# Reading an antibody interface on a DUF1851 protein, one mutation at a time

The target is a DUF1851 domain-containing protein from Pseudomonas.

Target sequence: MDVIQAIRESWGWVGIDPIEVVGFTGFGNLMIKDGQARYWRLCPETLSCEMIAQTREALDEISKDQAFLRGWYLQPMAEQAEKMLGPLAPGEVYHFVISPVLGGEYDMSNVRCINHVEQIRFCGDLALQIRDLPDGATVRLRVVD

Starting antibody, heavy chain (HC) and light chain (LC), each numbered sequentially from 1: VH: QVQLQESGPGLVAPSQSLSITCTVSGFSLIFFDMNWVRQPPGKGLEWLGMIISRRFRFYNSALKSRLSISKDNSKSQVFLKMNSLHTDDTARYYCARDAFGGMDYWGQGTTLTVSS VL: DIVLTQSPASLSASVGETVTITCRASGNLYGVVAWYQQKQGKSPQLLVYYTDYLEDGVPSRFSGSGSGTQYSLKINSLQPDDFGSYYCQHYGSLPLTFGGGTKLEIK

In silico complex, binder last:
Amino acid sequence: MDVIQAIRESWGWVGIDPIEVVGFTGFGNLMIKDGQARYWRLCPETLSCEMIAQTREALDEISKDQAFLRGWYLQPMAEQAEKMLGPLAPGEVYHFVISPVLGGEYDMSNVRCINHVEQIRFCGDLALQIRDLPDGATVRLRVVD
Amino acid sequence: QVQLQESGPGLVAPSQSLSITCTVSGFSLIFFDMNWVRQPPGKGLEWLGMIISRRFRFYNSALKSRLSISKDNSKSQVFLKMNSLHTDDTARYYCARDAFGGMDYWGQGTTLTVSS
Amino acid sequence: DIVLTQSPASLSASVGETVTITCRASGNLYGVVAWYQQKQGKSPQLLVYYTDYLEDGVPSRFSGSGSGTQYSLKINSLQPDDFGSYYCQHYGSLPLTFGGGTKLEIK
């Protein structure tokens, strides 16, 4: 419930009408069914939320692609994060503190555990703030805590 | 079956611009980031840039001022533009699908010759 | 930008030998390294990603290793089909870069 509301409030500007989360991963990738039974992927790593399938059958075909699953699970990163940071508590995800698309490194020093609802809101608000910036524009990020 | 195919002009004069189209099939560009890589005759691979989602574009630092990458998800096409061509830009140009941590499918490439 | 230096630049070996190709980086790659094989006149093919994960269909005689700034590709018991050029590439940060290549020739 909190997850759906967070998606609606912080990502609704992309045009998603979220009804159901049908899957999620350790780095917080979300598969979301909308009100028209279409399927969206919300990706915190790349600050994106895009419709990826218009039917369940199309989603099932995508789910057979091992290369898609590689980017969906980020399995080597998730395994390393579990070793370095410990297993996730309920409601937690691994999170890149500085998004890789904004200059963050793919390293465990740039990863911590956070609440998944907080990740969804933070990433959605950030994605909105930068949506209209030209390629190569400088973004100053301020890490709190 | 995943396929990528580049098409471009083949021969271009110096100072003109290059446009190459990569047409993909067997997967959706929405799911995968796309790279451009070139290889001069007899030399190694040089990464040119990539497009992540429909928003983020990253370029080789030495070529950044001359490069533009875009895509059209509905046409399954990725585009590379390069301005102010030099003879040193003579190479085979590839598009490649990024499967995070590695480029798992490559086109056959298209040869560009820059000659006066 | 991270510079990748491969060594050796060229290597001659016989079928049945074991060879190792190295990739040294100017900065930490955090294990996000891929290796490619390119045969004469063909497109590159992915062999290894994330240092030591084999791409589907790649023979188990190929193996990757390394950490930090030093990475290697090992080919056990060379087969005739293994001769060609090999490239390392990183994805530890943007922009991506390739190594200069290693040409593996039959002795």
């Amino acid at each position: 419930m909190d997850v759906i509301q967070a998606i609606r409030e912080s990502w609704g500007w992309v045009g998603i009408d979220p009804i159901e989360v049908v899957g999620f991963t350790g780095f917080g990738n979300l598969m979301i069914k909308d009100g028209q039974a279409r399927y969206w992927r919300l990706c915190p790593e790349t600050l994106s939320c895009e419709m990826i399938a218009q039917t369940r059958e199309a989603l099932d075909e995508i789910s057979k692609d091992q290369a898609f699953l590689r980017g969906w699970y980020l399995q080597p990163m998730a395994e390393q994060a579990e070793k370095m940071l410990g297993p996730l508590a309920p409601g937690e995800v691994y999170h890149f503190v500085i998004s890789p698309v904004l200059g963050g490194e793919y390293d465990m020093s740039n990863v911590r555990c956070i609440n998944h609802v907080e990740q969804i809101r933070f990433c959605g608000d950030l994605a909105l703030q930068i949506r209209d910036l030209p390629d190569g524009a400088t973004v100053r990020l301020r890490v709190v805590d | 079956q995943v396929q990528l195919q580049e098409s471009g002009p083949g021969l271009v004069a110096p100072s003109q611009s290059l446009s190459i189209t990569c047409t993909v099939s067997g997967f959706s560009l929405i799911f995968f980031d796309m790279n451009w890589v070139r290889q001069p005759p007899g030399k190694g691979l040089e990464w040119l840039g990539m497009i992540i989602s429909r928003r983020f574009r990253f370029y080789n630092s030495a070529l950044k001022s001359r490069l533009s990458i875009s895509k059209d998800n509905s046409k399954s096409q990725v585009f590379l533009k390069m301005n102010s061509l030099h003879t040193d830009d003579t190479a085979r140009y590839y598009c490649a699908r990024d499967a995070f941590g590695g480029m798992d499918y490559w086109g056959q490439g298209t040869t560009l010759t820059v000659s006066s | 930008d991270i510079v990748l230096t491969q060594s050796p630049a060229s290597l001659s070996a016989s079928v049945g030998e074991t060879v190792t190709i190295t990739c040294r980086a100017s900065g930490n790659l955090y294990g996000v390294v891929a290796w490619y094989q390119q045969k004469q006149g063909k497109s590159p093919q992915l062999l290894v990603y994330y240092t030591d994960y084999l791409e589907d269909g790649v023979p188990s005689r190929f193996s990757g290793s390394g950490s930090g700034t030093q990475y290697s590709l090992k080919i056990n018991s060379l087969q005739p089909d293994d001769f060609g050029s090999y490239y390392c590439q990183h994805y530890g940060s943007l922009p991506l870069t390739f190594g200069g290549g290693t040409k593996l020739e039959i002795k």

Nothing below was measured: the structures and the binding outcomes alike are computed by a model.

## The LC CDR3 loop

The first mutant is LC Y91W, made in the starting design, which serves as the first parent. Y91 sits in LC CDR3, where its ring rests against Y106, a tyrosine in one of the target's loops. The Y91W variant's grip on the target is predicted to be looser than before, so the parent stays as it is. The model does not settle on a reliable position for W91, so no contacts can be read for it. Tryptophan is larger than tyrosine, and it may simply not fit in the same space, but that is a guess.

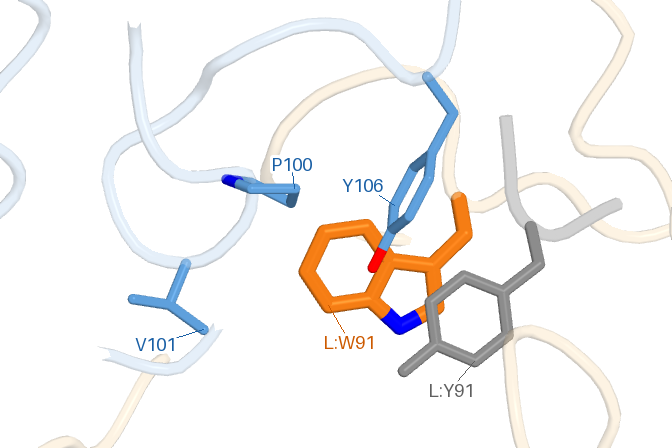
LC Y91W beside target residues P100, V101 and Y106, with the old side chain in gray, the new one in orange and the target in blue. These views use one predicted model apiece and draw its polar contacts as dashes; the text follows the consensus of the predictions, so the two can differ.

The next mutation is one position along, LC G92L. Glycine has no side chain, and G92 meets the target only through a backbone-to-backbone hydrogen bond with Y106. For G92L, the predicted direction of binding is upward, and the mutant becomes the parent. L92 keeps the backbone hydrogen bond and adds side-chain contact with the target's E105. Other contacts disappear: HC R55 no longer hydrogen-bonds to the backbone of A127, HC A99 no longer touches R70, and LC Y30 loses its hydrogen bond to E105. The likely reason for the net gain is that leucine buries nonpolar surface where glycine had none to offer.

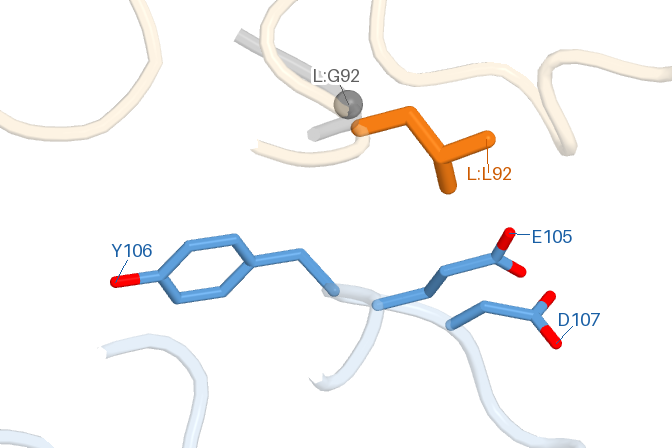
LC G92L beside target residues E105, Y106 and D107.

## HC CDR3 and the neighboring LC CDR2

HC G101L is tried in the new parent. G101 lies in HC CDR3 and makes no steady contact with the target. Following G101L, the target is predicted to be bound far better than by the parent, and the mutation is carried forward. L101 now lies against the target's Y106, and its neighbor HC F100 picks up contact with G71, while HC R57 lets go of D135. A nonpolar side chain against an aromatic ring is a favorable pairing and probably contributes, though these few contacts may not account for so large a change.

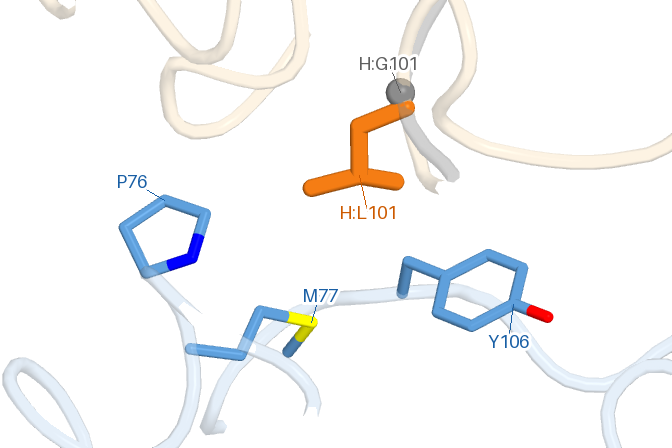
HC G101L beside target residues P76, M77 and Y106.

LC Y50L moves to LC CDR2. In the parent, Y50 lies against P76 and M77 of the target. The Y50L variant's grip is predicted to be much looser than before, and the parent is kept. L50 still touches P76 but loses M77, and LC Y49 next to it also comes away from P76. HC R57 regains D135, which evidently does not make up for the loss. Leucine is smaller than tyrosine and has no ring, so it probably covers this patch less completely.

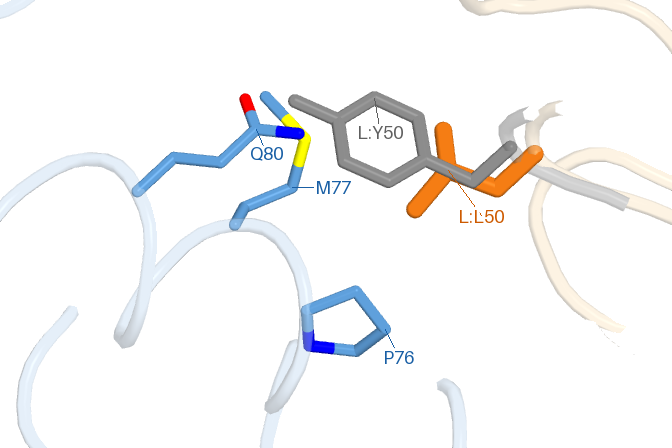
LC Y50L beside target residues P76, M77 and Q80.

HC F100L returns to HC CDR3. F100 is a busy residue: its side chain reaches R70, G71, L74, P76, M77 and Y106 on the target, and its backbone hydrogen-bonds to R70. For F100L, the predicted direction of binding is steeply downward, and the parent does not change. L100 touches only R70 and L74, and the backbone hydrogen bond is gone. The smaller side chain probably cannot fill the space that the phenylalanine ring occupies among these residues.

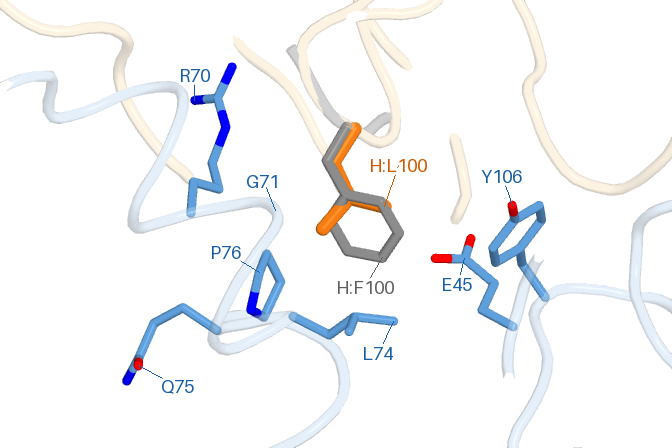
HC F100L beside target residues including R70, G71, L74, P76 and Y106.

## HC CDR2

HC F56L tests a phenylalanine in HC CDR2 that lies against the target's V101 and I130. Following F56L, the target is predicted to be bound worse than by the parent, which remains in place. L56 holds on to V101 but not I130, and HC I52 also loses its contact with V101. HC Y59 gains contact with D135. Leucine is still nonpolar, so the likelier problem is its smaller reach.

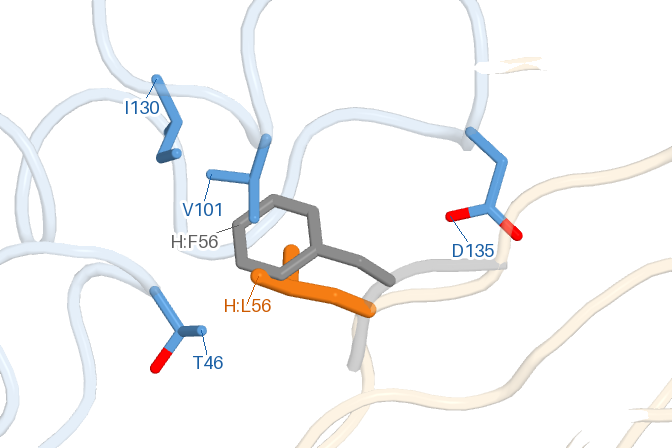
HC F56L beside target residues T46, V101, I130 and D135.

HC S53G is in the same loop. S53 comes only marginally close to S48 and E50 on the target. The S53G variant's grip is predicted to be about as tight as before, and the parent is retained. G53 has just a marginal approach to E50 left. The serine side chain was doing little at the interface, so removing it probably costs little.

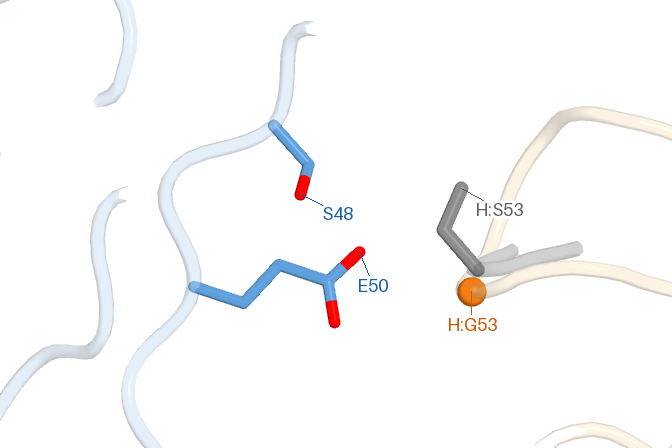
HC S53G beside target residues S48 and E50.

## The light-chain side of the interface

LC V33L changes a residue in LC CDR1 that has no steady contact with the target. For V33L, the model predicts essentially no change in binding, and the parent carries on. L33 makes no steady contact either. Valine and leucine are both nonpolar and close in size, so exchanging them away from the target would be expected to matter little.

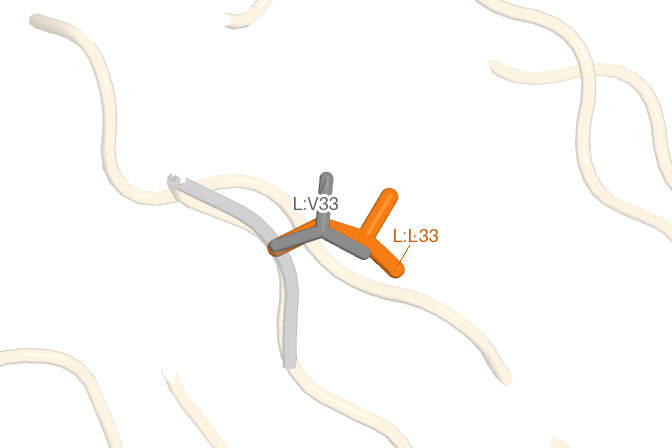
LC V33L, with no target residue close enough to be drawn.

LC Y50G revisits the CDR2 tyrosine that lies against P76 and M77, this time taking away the whole side chain. Following Y50G, the target is predicted to be bound far worse than by the parent, which is kept. G50 has no steady contact with the target, and LC Y49 loses its hydrogen bond to R70. HC R57 gains D135 and HC L101 gains P76, yet neither rescues the mutant. Together with Y50L, this suggests that the site needs the full bulk of tyrosine.

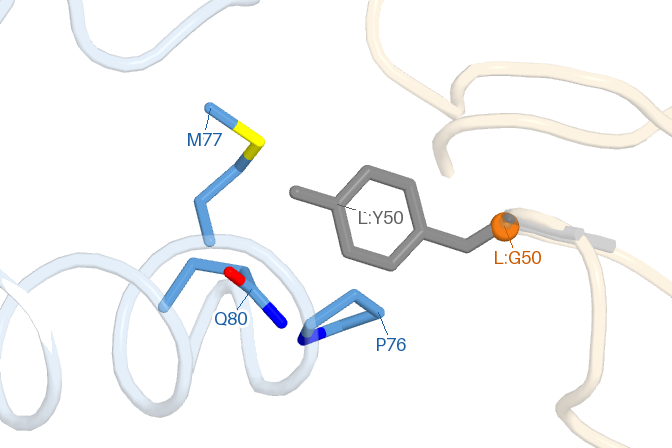
LC Y50G beside target residues P76, M77 and Q80.

LC Y49W changes the residue next door, which belongs to the framework rather than a CDR. Y49 touches R70 and P76 and hydrogen-bonds to R70. The Y49W variant's grip is predicted to be looser than before, and the parent stands. W49 still touches both residues, but the hydrogen bond is missing. Tryptophan lacks tyrosine's hydroxyl group, so losing that polar interaction is a reasonable explanation.

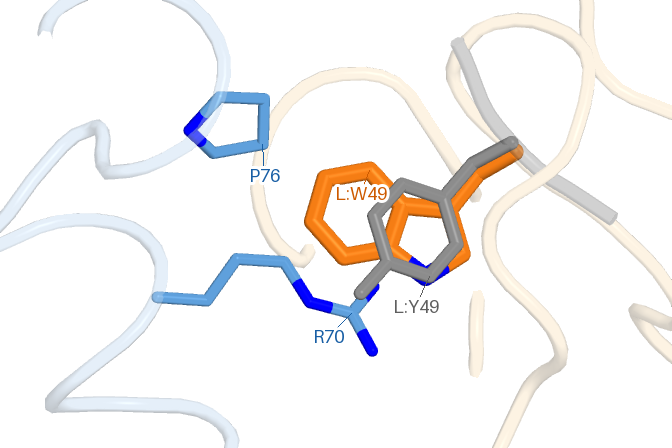
LC Y49W beside target residues R70 and P76.

## The heavy-chain loops again

HC G102R places a long, positively charged side chain in HC CDR3, where G102 comes only marginally near the target's R70. For G102R, the predicted direction of binding is sharply downward, and the parent is unchanged. The model gives no trustworthy position for R102, so the contacts cannot explain the result. One possibility is repulsion, since arginine would bring a second positive charge toward R70.

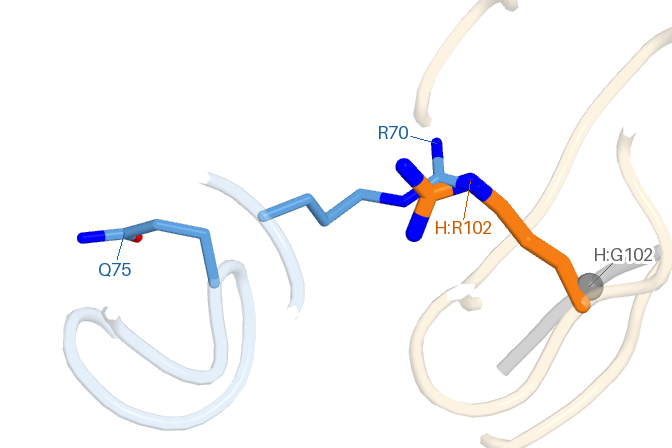
HC G102R, laid onto the earlier design's pose, beside target residues R70 and Q75.

HC F56T goes back to the CDR2 phenylalanine that lies against V101 and I130, now with a small, polar replacement. Following F56T, the target is predicted to be bound far worse than by the parent, which is kept. T56 loses both nonpolar contacts and comes only marginally near D135, while HC F100 loses G71. Threonine probably offers too little nonpolar surface here. Leucine, which kept V101, was predicted to cost less.

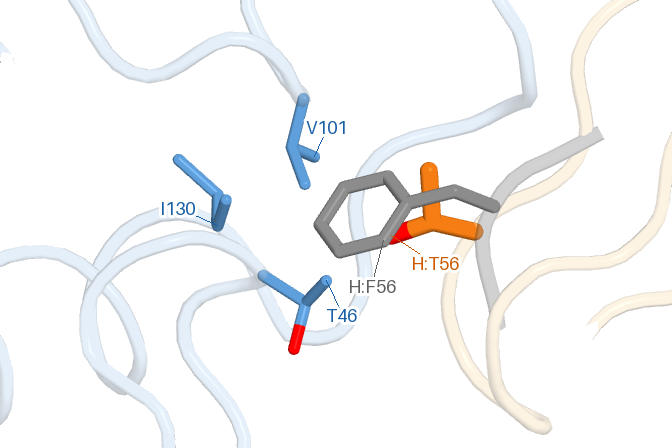
HC F56T beside target residues T46, V101 and I130.

## LC CDR3 and HC CDR1

LC Y91T shrinks the tyrosine that rests against Y106. The Y91T variant's grip is predicted to be no tighter or looser than before, to within a small margin, and the parent is kept. T91 is only marginally close to Y106, but LC L92 now touches that residue. This new contact may compensate for the lost ring.

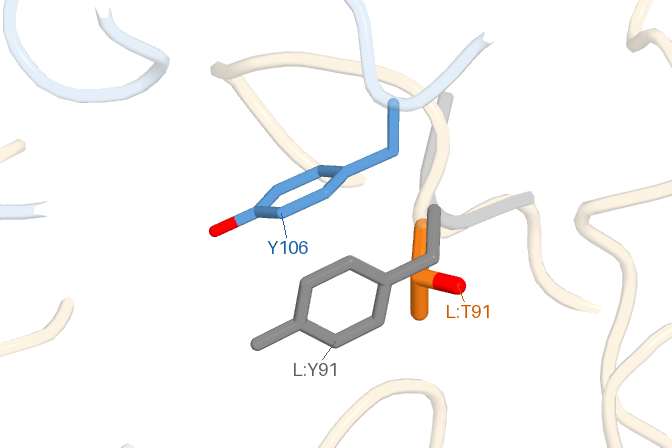
LC Y91T beside target residue Y106.

HC F31A trims a phenylalanine in HC CDR1 that touches I52, I62 and F68 on the target. For F31A, the predicted direction of binding is upward, and the mutant becomes the parent. A31 gives up I52 but keeps I62 and F68, and its backbone now hydrogen-bonds to R41. Around it, HC S28 gains I62, HC F32 gains D65 and HC R57 gains D135. The smaller side chain may let the loop sit closer to the target, though the contacts alone cannot prove it.

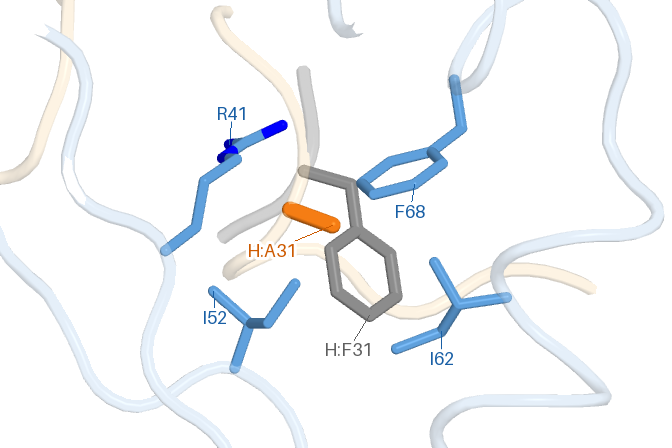
HC F31A beside target residues R41, I52, I62 and F68.

## The final design

The overall best design carries LC G92L, HC G101L and HC F31A, and is predicted to bind far better than the starting antibody.

Final antibody, HC and LC: VH: QVQLQESGPGLVAPSQSLSITCTVSGFSLIAFDMNWVRQPPGKGLEWLGMIISRRFRFYNSALKSRLSISKDNSKSQVFLKMNSLHTDDTARYYCARDAFLGMDYWGQGTTLTVSS VL: DIVLTQSPASLSASVGETVTITCRASGNLYGVVAWYQQKQGKSPQLLVYYTDYLEDGVPSRFSGSGSGTQYSLKINSLQPDDFGSYYCQHYLSLPLTFGGGTKLEIK

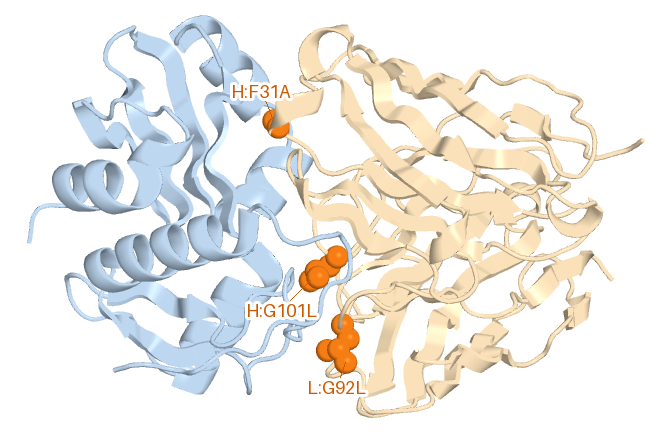
The whole final complex, with the target in pale blue, the antibody in pale orange and the side chains that differ from the start as orange spheres.

## What this target wants from a binder

The predictions favor large aromatic side chains at three positions. HC F100 fills the region around L74, P76, M77 and Y106, HC F56 covers V101 and I130, and LC Y50 lies against P76. Every smaller replacement tried at these positions is predicted to weaken binding. LC Y49 is best left as tyrosine, probably for its hydrogen bond to R70 as well as its ring.

Leucine is favored at HC 101 and LC 92, where glycine left the area near Y106 and E105 uncovered. Bulk is not always welcome, though: alanine is preferred to phenylalanine at HC 31, and tryptophan is disfavored at LC 91, where threonine does about as well as tyrosine. HC S53 and LC V33 each tolerate the one change tried, which makes them poor places to look for large gains.

Charge needs matching. In the final model, HC R54 pairs with E50, HC R97 with D65 and LC E55 with R70. These pairs are sensible to keep, although none was tested by mutation. Arginine at HC 102, near R70, is best avoided. HC D104 sits close to the like-charged D65, a possible weak spot that remains untested. Contact between HC R57 and D135 comes and goes in better and worse mutants alike, so it is a poor guide to binding by itself.